Q: The target is a bacterial IraD/Gp25-like domain-containing protein: MIAPAAASIPRRAHWQLALGGDGYAQALDDLRQAIAIILTTRRGSDPLRPEFGSDLWRYLDHPIDRARPHLVREVYAAIRRWEPRVKIERVSVDLDEAHHLSIGVHFAAADGLSGLAEVRP

The starting antibody Fv, numbered sequentially along its heavy (HC) and light (LC) chains, is: VH: EVQLVQSGAEVKKPGSSVKVSCKASGYTFTDHDMHWVRQAPGQGLEWIGEIDPDDGVTKYNQKFKDRATLTVDKSTSTAYMELSSLRSEDTAVYYCARLLTNGDAPALDVWGQGTLVTVSS VL: DIQMTQSPSSVSASVGDRVTITCKASQSVVDWLAWYQQKPGKSPKLLIYKGGILGSGVPSRFSDSGSGTDFTLTISSLQPEDFATYFCQQLFESPYTFGGGTKVEIK

Predicted complex (target, then binder):
């Protein structure tokens, strides 16, 4: 009797998240990059994936106090849809020293993995 | 002092329409979204929709999408809610409420006094 | 739509009692939850939002806790003016739904 083929092929996500040390750092960097790509890709700009990305661009020219709730909602919606491996713990929206928006996404993932993705849309 | 003053009570027949006004004072009208909420007698609160008074963009509870219309008049700092095709179950007190925009989370910090709309044959 | 389940529907309490009201969301609303107090014949009044920020003129005996789906409003020492109906509201995902309310009554 042979072992099932599924038992000999580990799941990709399980593999990546089980790595220690430098593997965890690489997994965090991959998640940060995925978050950044989702948030900086304007929805409708990719003709192969017209629903991919976010609508953050709608609010970039608004006063920050008015824009902040909309930006936060959009971050949660886009990440929940396009990067389900993370759970957002907190989103911050601030202006940097050049008065450009900076969005901080504090996230958690499997096996106690957590991190911060900073995105400047 | 920030105030929202609503129009007076209305008695309407089924199938008709009502337009409730909400005059804002004591703040910059275009700095805060306006929400509309209703409360049937002895019942809880139900969200109808919201309008950004700066650009007129609206969002509706799907339940009311085909019957509710939210508008603003910037020159008089007045928001309006029109509800058409009235039914007896639309009998309720209708509130306007201002969205607080400071910080990362919204809340309805100032409410109008309410407008009773009674729908009866 | 996110459903907000508020409990209990009523509570009888005496002046000085600690009163706890819970609100449960059918899916996470993060900490975008507000609490309102409504007295008979009056408009709702904002009490607390964003995990503990008190509304204007709200006394410190009001506090809240929770995030995600489970939230609690606490009145640490009930006063005569606190007999009212309390509502939670999530403002995270449209439609911005309310809990069914909790009536706090004199015992």
């Amino acid at each position: 009797m042979i072992a099932p083929a599924a038992a000999s092929i580990p799941r990709r996500a399980h593999w990546q998240l089980a790595l220690g040390g430098d593997g965890y750092a690489q997994a965090l960097d991959d998640l940060r990059q995925a978050i950044a790509i989702i948030l900086t890709t304007r929805r409708g700009s990719d003709p192969l994936r017209p629903e991919f990305g976010s609508d953050l661009w709608r609010y970039l020219d608004h006063p920050i106090d008015r824009a902040r709730p909309h930006l936060v909602r959009e971050v949660y919606a886009a990440i929940r849809r396009w990067e389900p491996r993370v759970k957002i713990e907190r989103v911050s929206v601030d202006l940097d020293e050049a008065h450009h928006l900076s969005i901080g996404v504090h996230f958690a993932a499997a096996d106690g993995l957590s991190g911060l993705a900073e995105v400047r849309p | 002092e920030v105030q929202l003053v609503q129009s007076g009570a209305e008695v309407k027949k089924p199938g008709s329409s009502v337009k409730v006004s909400c005059k804002a004072s004591g703040y910059t009208f275009t700095d805060h979204d306006m929400h509309w909420v209703r409360q049937a007698p002895g019942q809880g609160l139900e969200w109808i929709g919201e309008i950004d008074p700066d650009d007129g963009v609206t969002k509706y509870n799907q339940k009311f999408k085909d019957r509710a219309t939210l508008t603003v008049d910037k020159s008089t700092s007045t928001a309006y809610m029109e509800l058409s095709s009235l039914r007896s179950e639309d009998t309720a007190v209708y509130y306007c409420a201002r969205l607080l925009t400071n910080g990362d989370a919204p809340a309805l910090d100032v409410w109008g006094q309410g407008t009773l709309v009674t729908v009866s044959s | 739509d996110i459903q907000m389940t508020q409990s209990p529907s009523s509570v009888s309490a005496s002046v000085g009692d600690r009163v706890t009201i819970t609100c449960k969301a059918s899916q996470s609303v993060v900490d975008w939850l507000a609490w309102y107090q409504q007295k008979p014949g009056k408009s709702p009044k904002l009490l607390i939002y964003k995990g503990g920020i008190l509304g204007s003129g709200v006394p410190s005996r009001f506090s809240d806790s929770g995030s995600g789906t489970d939230f609690t409003l606490t009145i640490s020492s009930l006063q005569p003016e606190d007999f009212a109906t309390y509502f939670c509201q999530q403002l995270f995902e449209s439609p911005y739904t309310f809990g069914g309310g909790t009536k706090v009554e004199i015992k």

A: All the structures and binding effects here come from computation rather than measurement.

Q: Should I expect HC D33E to leave binding to the target intact, or change it?

A: Change it, for the better, by prediction. HC D33 forms a salt bridge with target R66. The longer glutamate instead hydrogen-bonds to target H70, while HC D54 picks up R66. Engaging both target residues may be the advantage. This mutant becomes the parent sequence.

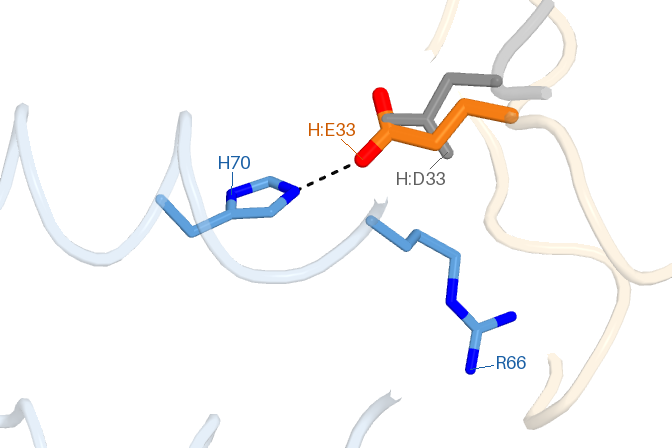
HC D33E with target R66 and H70, showing the old side chain in gray, the new in orange and the target's residues in blue. Here and below, any dashes link polar atoms that lie close in one sampled model; some don't hold up in repeat predictions, and the text doesn't count them.

Q: How's binding affected by LC W32F?

A: Negatively, in the model, so the tryptophan stays. Both rings rest against target P69, V72 and R73, though the smaller may cover them less well. Elsewhere, HC E33 loses target H70, and HC D52 and D54 lose R66, while HC D31 bridges to R66 and HC D55 and V57 reach target R58. The cost may therefore not be purely local.

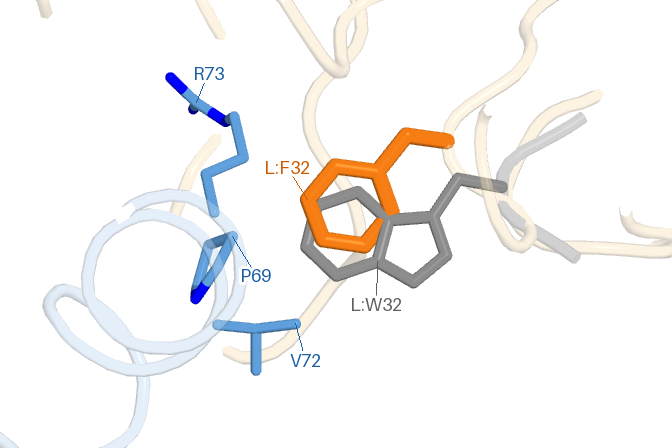
LC W32F with target P69, V72 and R73.

Q: Does binding survive HC D55A intact?

A: No, predicted binding weakens sharply. HC D55 only grazes target H62, and the mutant cannot be placed reliably, so contacts don't explain the drop. The negative charge may matter near this arginine-rich surface.

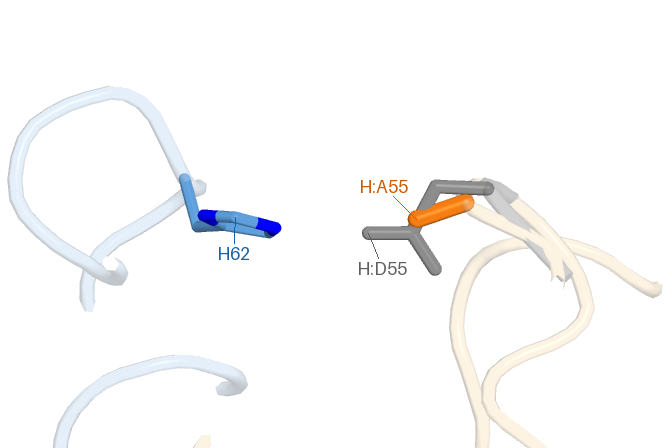
HC D55A, overlaid on the parent's pose, with target H62.

Q: Is HC V57E/L99E/L108W harmful or helpful?

A: Helpful, the prediction suggests. None of the original residues has a lasting contact with the target. Now HC E57 forms a salt bridge with target R58, HC E99 brushes target P69, and HC W108 still makes no consistent contact. Added acids plausibly suit a basic site, but no single edit can take the credit. All three enter the parent sequence.

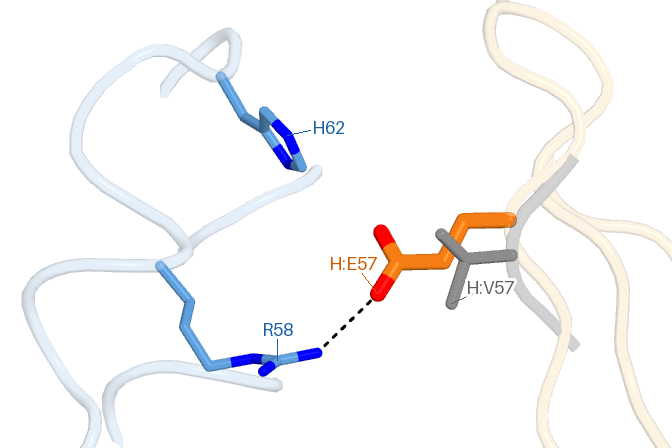
HC V57E with target R58 and H62.

Q: Should I expect LC Y96E to leave binding intact, or change it?

A: Expect a change for the worse. Tyrosine both hydrogen-bonds to target R73 and lies against it, whereas glutamate offers only a salt bridge. Charge pairing seems a poor substitute for the ring's fit.

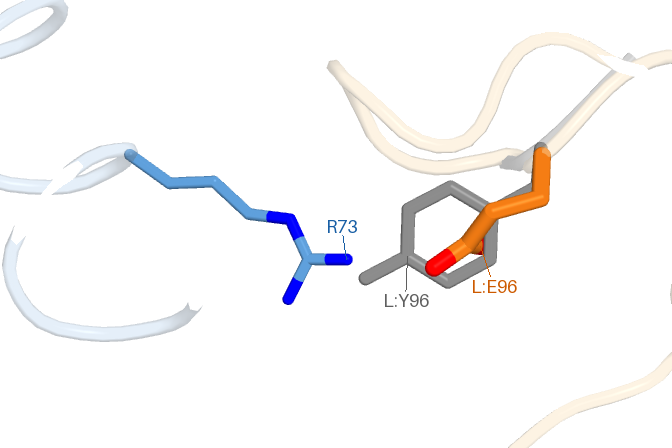
LC Y96E with target R73.

Q: How's binding affected by LC V30G?

A: Negatively, as computed. Valine sits against target Y76, and glycine, having no side chain, gives that up. This small hydrophobic contact appears to matter.

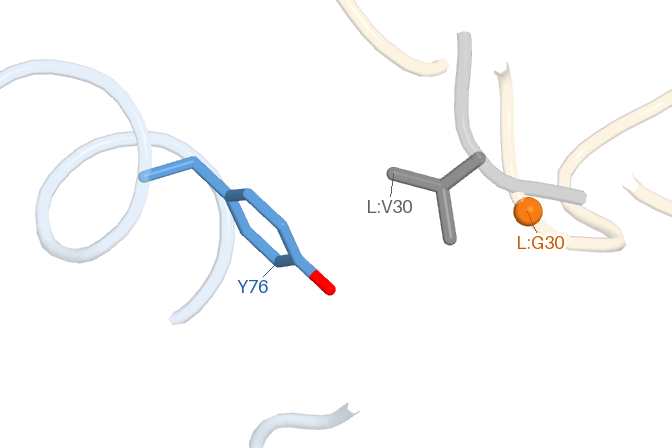
LC V30G with target Y76.

Q: Does binding survive LC F92Y intact?

A: No, it is predicted to weaken greatly. LC F92 leans on target Y76, and its backbone hydrogen-bonds to target R73. There may be no room for an added hydroxyl, but the mutant has no trustworthy bound structure to confirm that.

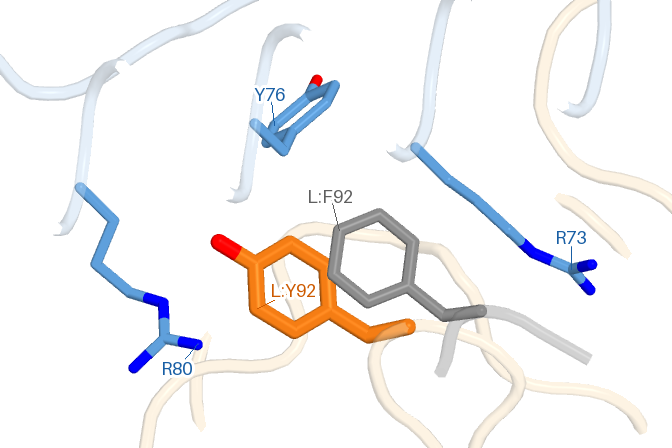
LC F92Y with target R73, Y76 and R80.

Q: Is the reversal, HC E33D, harmful or helpful?

A: Neither, apparently: predicted binding is about the same. Aspartate trades the hydrogen bond to target H70 for a salt bridge with R66, which HC D54 loses. Glutamate's earlier advantage seems to depend on its neighbours, though it remains in the parent sequence.

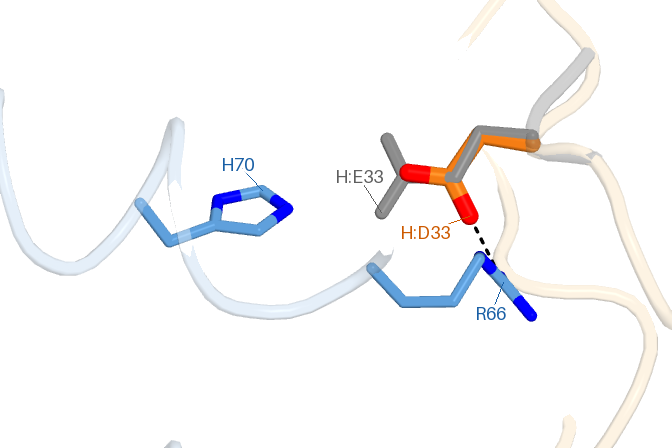
HC E33D with target R66 and H70.

Q: Should I expect LC L91W to leave binding intact, or change it?

A: Change it, much for the worse, in the model. LC L91 holds target R73 through a backbone hydrogen bond. Tryptophan's bulk might distort that loop, but how the mutant sits is too uncertain to tell.

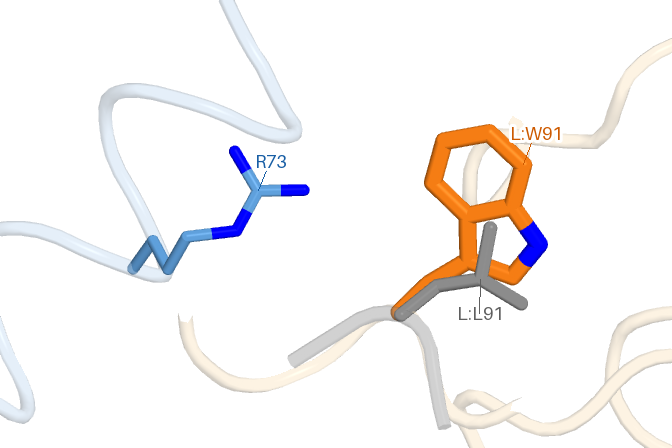
LC L91W with target R73.

Q: How's binding affected by HC P106I?

A: Positively, by prediction. Proline touches target P69, while isoleucine covers both P69 and H70, perhaps fitting that patch more fully. HC E99 takes over the H70 hydrogen bond from HC E33, and HC D31 replaces HC T30 in a backbone hydrogen bond to target R66. LC S28 gains one to target R80, and HC D54 loses its R66 salt bridge. This is the new parent sequence.

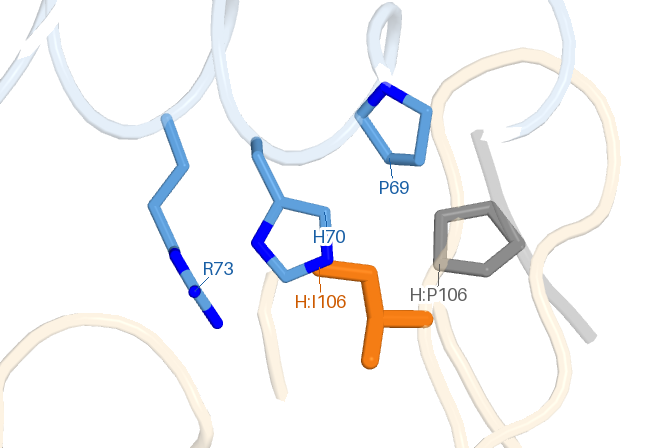
HC P106I with target P69, H70 and R73.

Q: Does binding survive HC E33D intact in this new setting?

A: Yes, essentially intact, as modelled. HC E33 now only skims target Y59, R66 and H70. Aspartate restores the R66 salt bridge, HC T30 regains its backbone bond to R66, and LC F92 settles against target R73. These additions bring no clear benefit, so the glutamate stays.

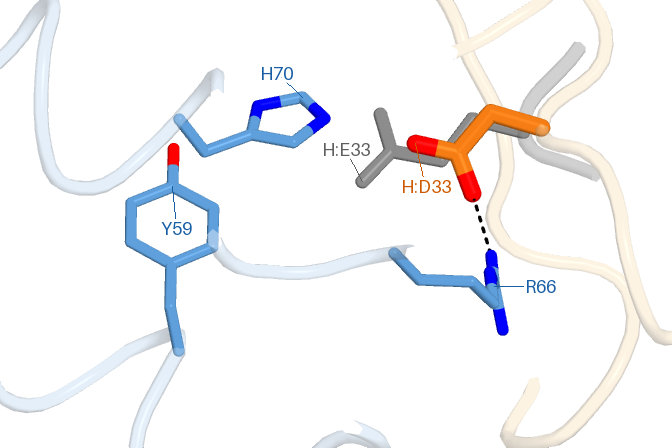
HC E33D with target Y59, R66 and H70.

Q: Is HC N102Y harmful or helpful?

A: Neither, going by the prediction. Both asparagine and tyrosine lack a persistent target contact, which probably explains the indifference. The parent sequence keeps asparagine.

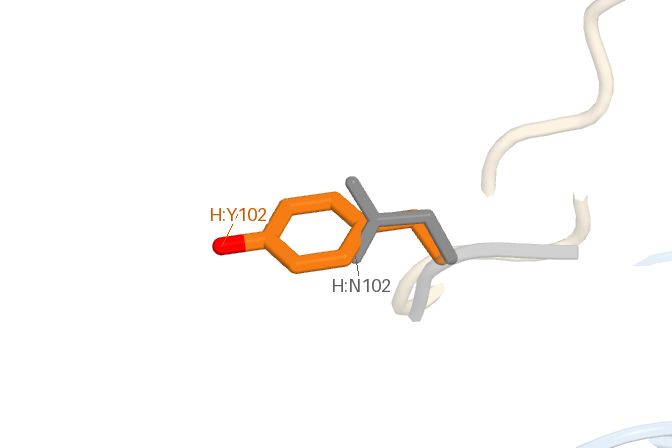
HC N102Y, with no target residue near enough to draw.

Q: Should I expect LC F92R to leave binding intact, or change it?

A: Expect a large change for the worse. In this parent, phenylalanine nestles against target Y76, A77 and R80. Arginine keeps only R80, bringing two positive charges together. LC S28 also loses its bond to R80, although HC I106 reaches target R73. Repulsion and lost packing probably both contribute, and the tyrosine result likewise suggests a spot that tolerates little added polarity or length.

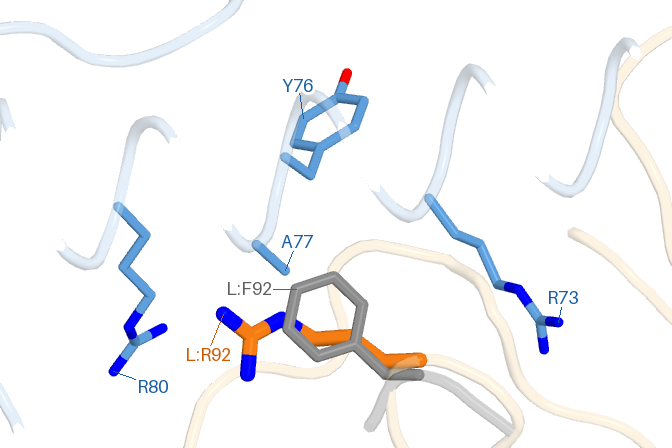
LC F92R with target R73, Y76, A77 and R80.

Q: How's binding affected by HC D31S?

A: It isn't, really, in the computed result. The backbone hydrogen bond to target R66 fades to a glancing touch, which suggests that it is dispensable. The edit is not carried forward.

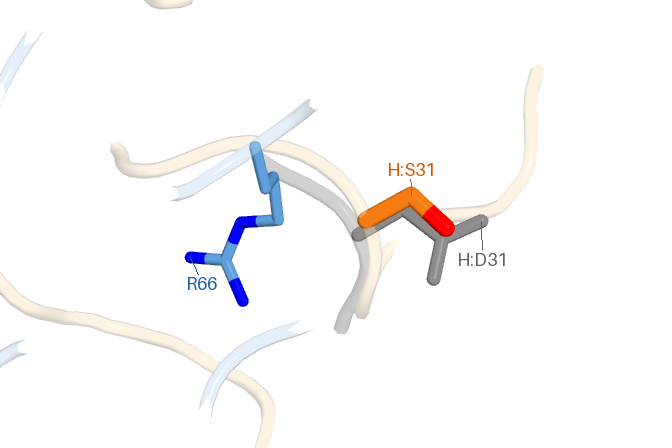
HC D31S with target R66.

Q: Does binding survive LC W32D intact?

A: No, modelled binding weakens. Tryptophan spans target V72, R73 and Y76, while aspartate contacts only R73, adding a salt bridge. HC D104 and I106 also gain contacts with R73, but LC Y96 loses its hold on that arginine, and the positive LC K50 ends up close to it. As with phenylalanine, the broad tryptophan surface seems hard to replace.

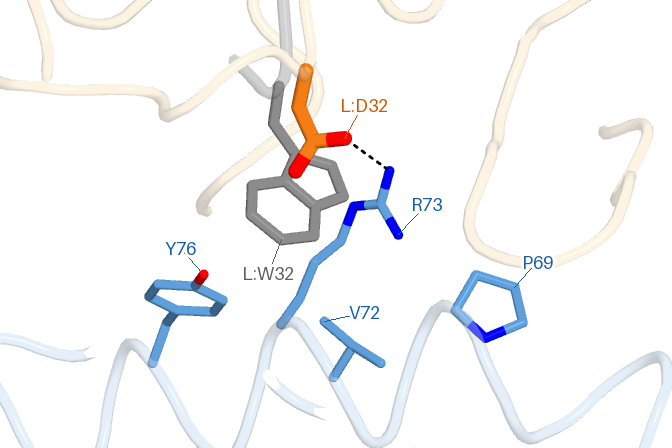
LC W32D with target P69, V72, R73 and Y76.

Q: Is HC E33F harmful or helpful?

A: Harmful, the model suggests. Phenylalanine presses against target Y59 and H70, which glutamate hardly reaches, so packing doesn't explain the loss. Since either acid serves here, the missing negative charge near target R66 may be responsible.

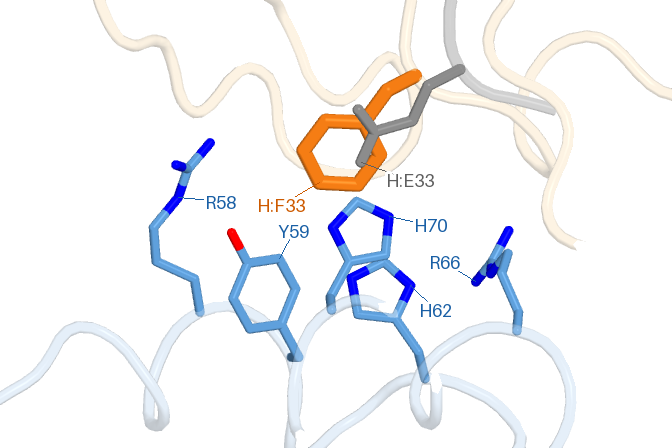
HC E33F with target R58, Y59, H62, R66 and H70.

Q: Which design comes out best overall?

A: The one carrying HC D33E/V57E/L99E/P106I/L108W, with LC unchanged. Its predicted binding is far better than the starting design's, with moderate confidence in the interface. Its sequence is: VH: EVQLVQSGAEVKKPGSSVKVSCKASGYTFTDHEMHWVRQAPGQGLEWIGEIDPDDGETKYNQKFKDRATLTVDKSTSTAYMELSSLRSEDTAVYYCARELTNGDAIAWDVWGQGTLVTVSS VL: DIQMTQSPSSVSASVGDRVTITCKASQSVVDWLAWYQQKPGKSPKLLIYKGGILGSGVPSRFSDSGSGTDFTLTISSLQPEDFATYFCQQLFESPYTFGGGTKVEIK

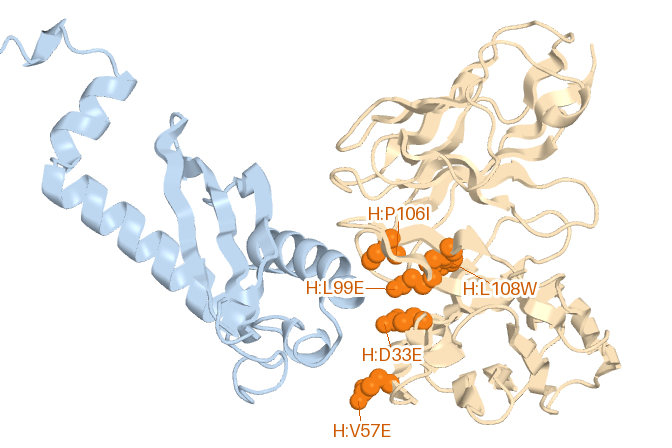
The whole final complex, with the target in pale blue, the binder in pale orange and side chains that differ from the start as orange spheres.

Q: What does this target want from a binder?

A: The predictions favor an acidic HC surface facing target R58, R66 and H70. That means either acid at HC 33, aspartate at HC 55, and glutamates at HC 57 and 99, though those two are supported only as a group with HC W108. HC D52 also pairs with R66, but is never varied. Hydrophobic isoleucine at HC 106 suits target P69 and H70, while HC 31 and 102 each tolerate a substitution.

Along the target's helix from V72 to R80, they favor closely fitted hydrophobic and aromatic side chains: LC V30, W32, L91, F92 and Y96. They argue against shrinking LC 30 or 32, enlarging LC 91, adding a hydroxyl or positive charge at LC 92, and removing the acids at HC 33 or 55. Around target R73, they prefer the rings of LC W32 and Y96 to acids, even when those acids form salt bridges.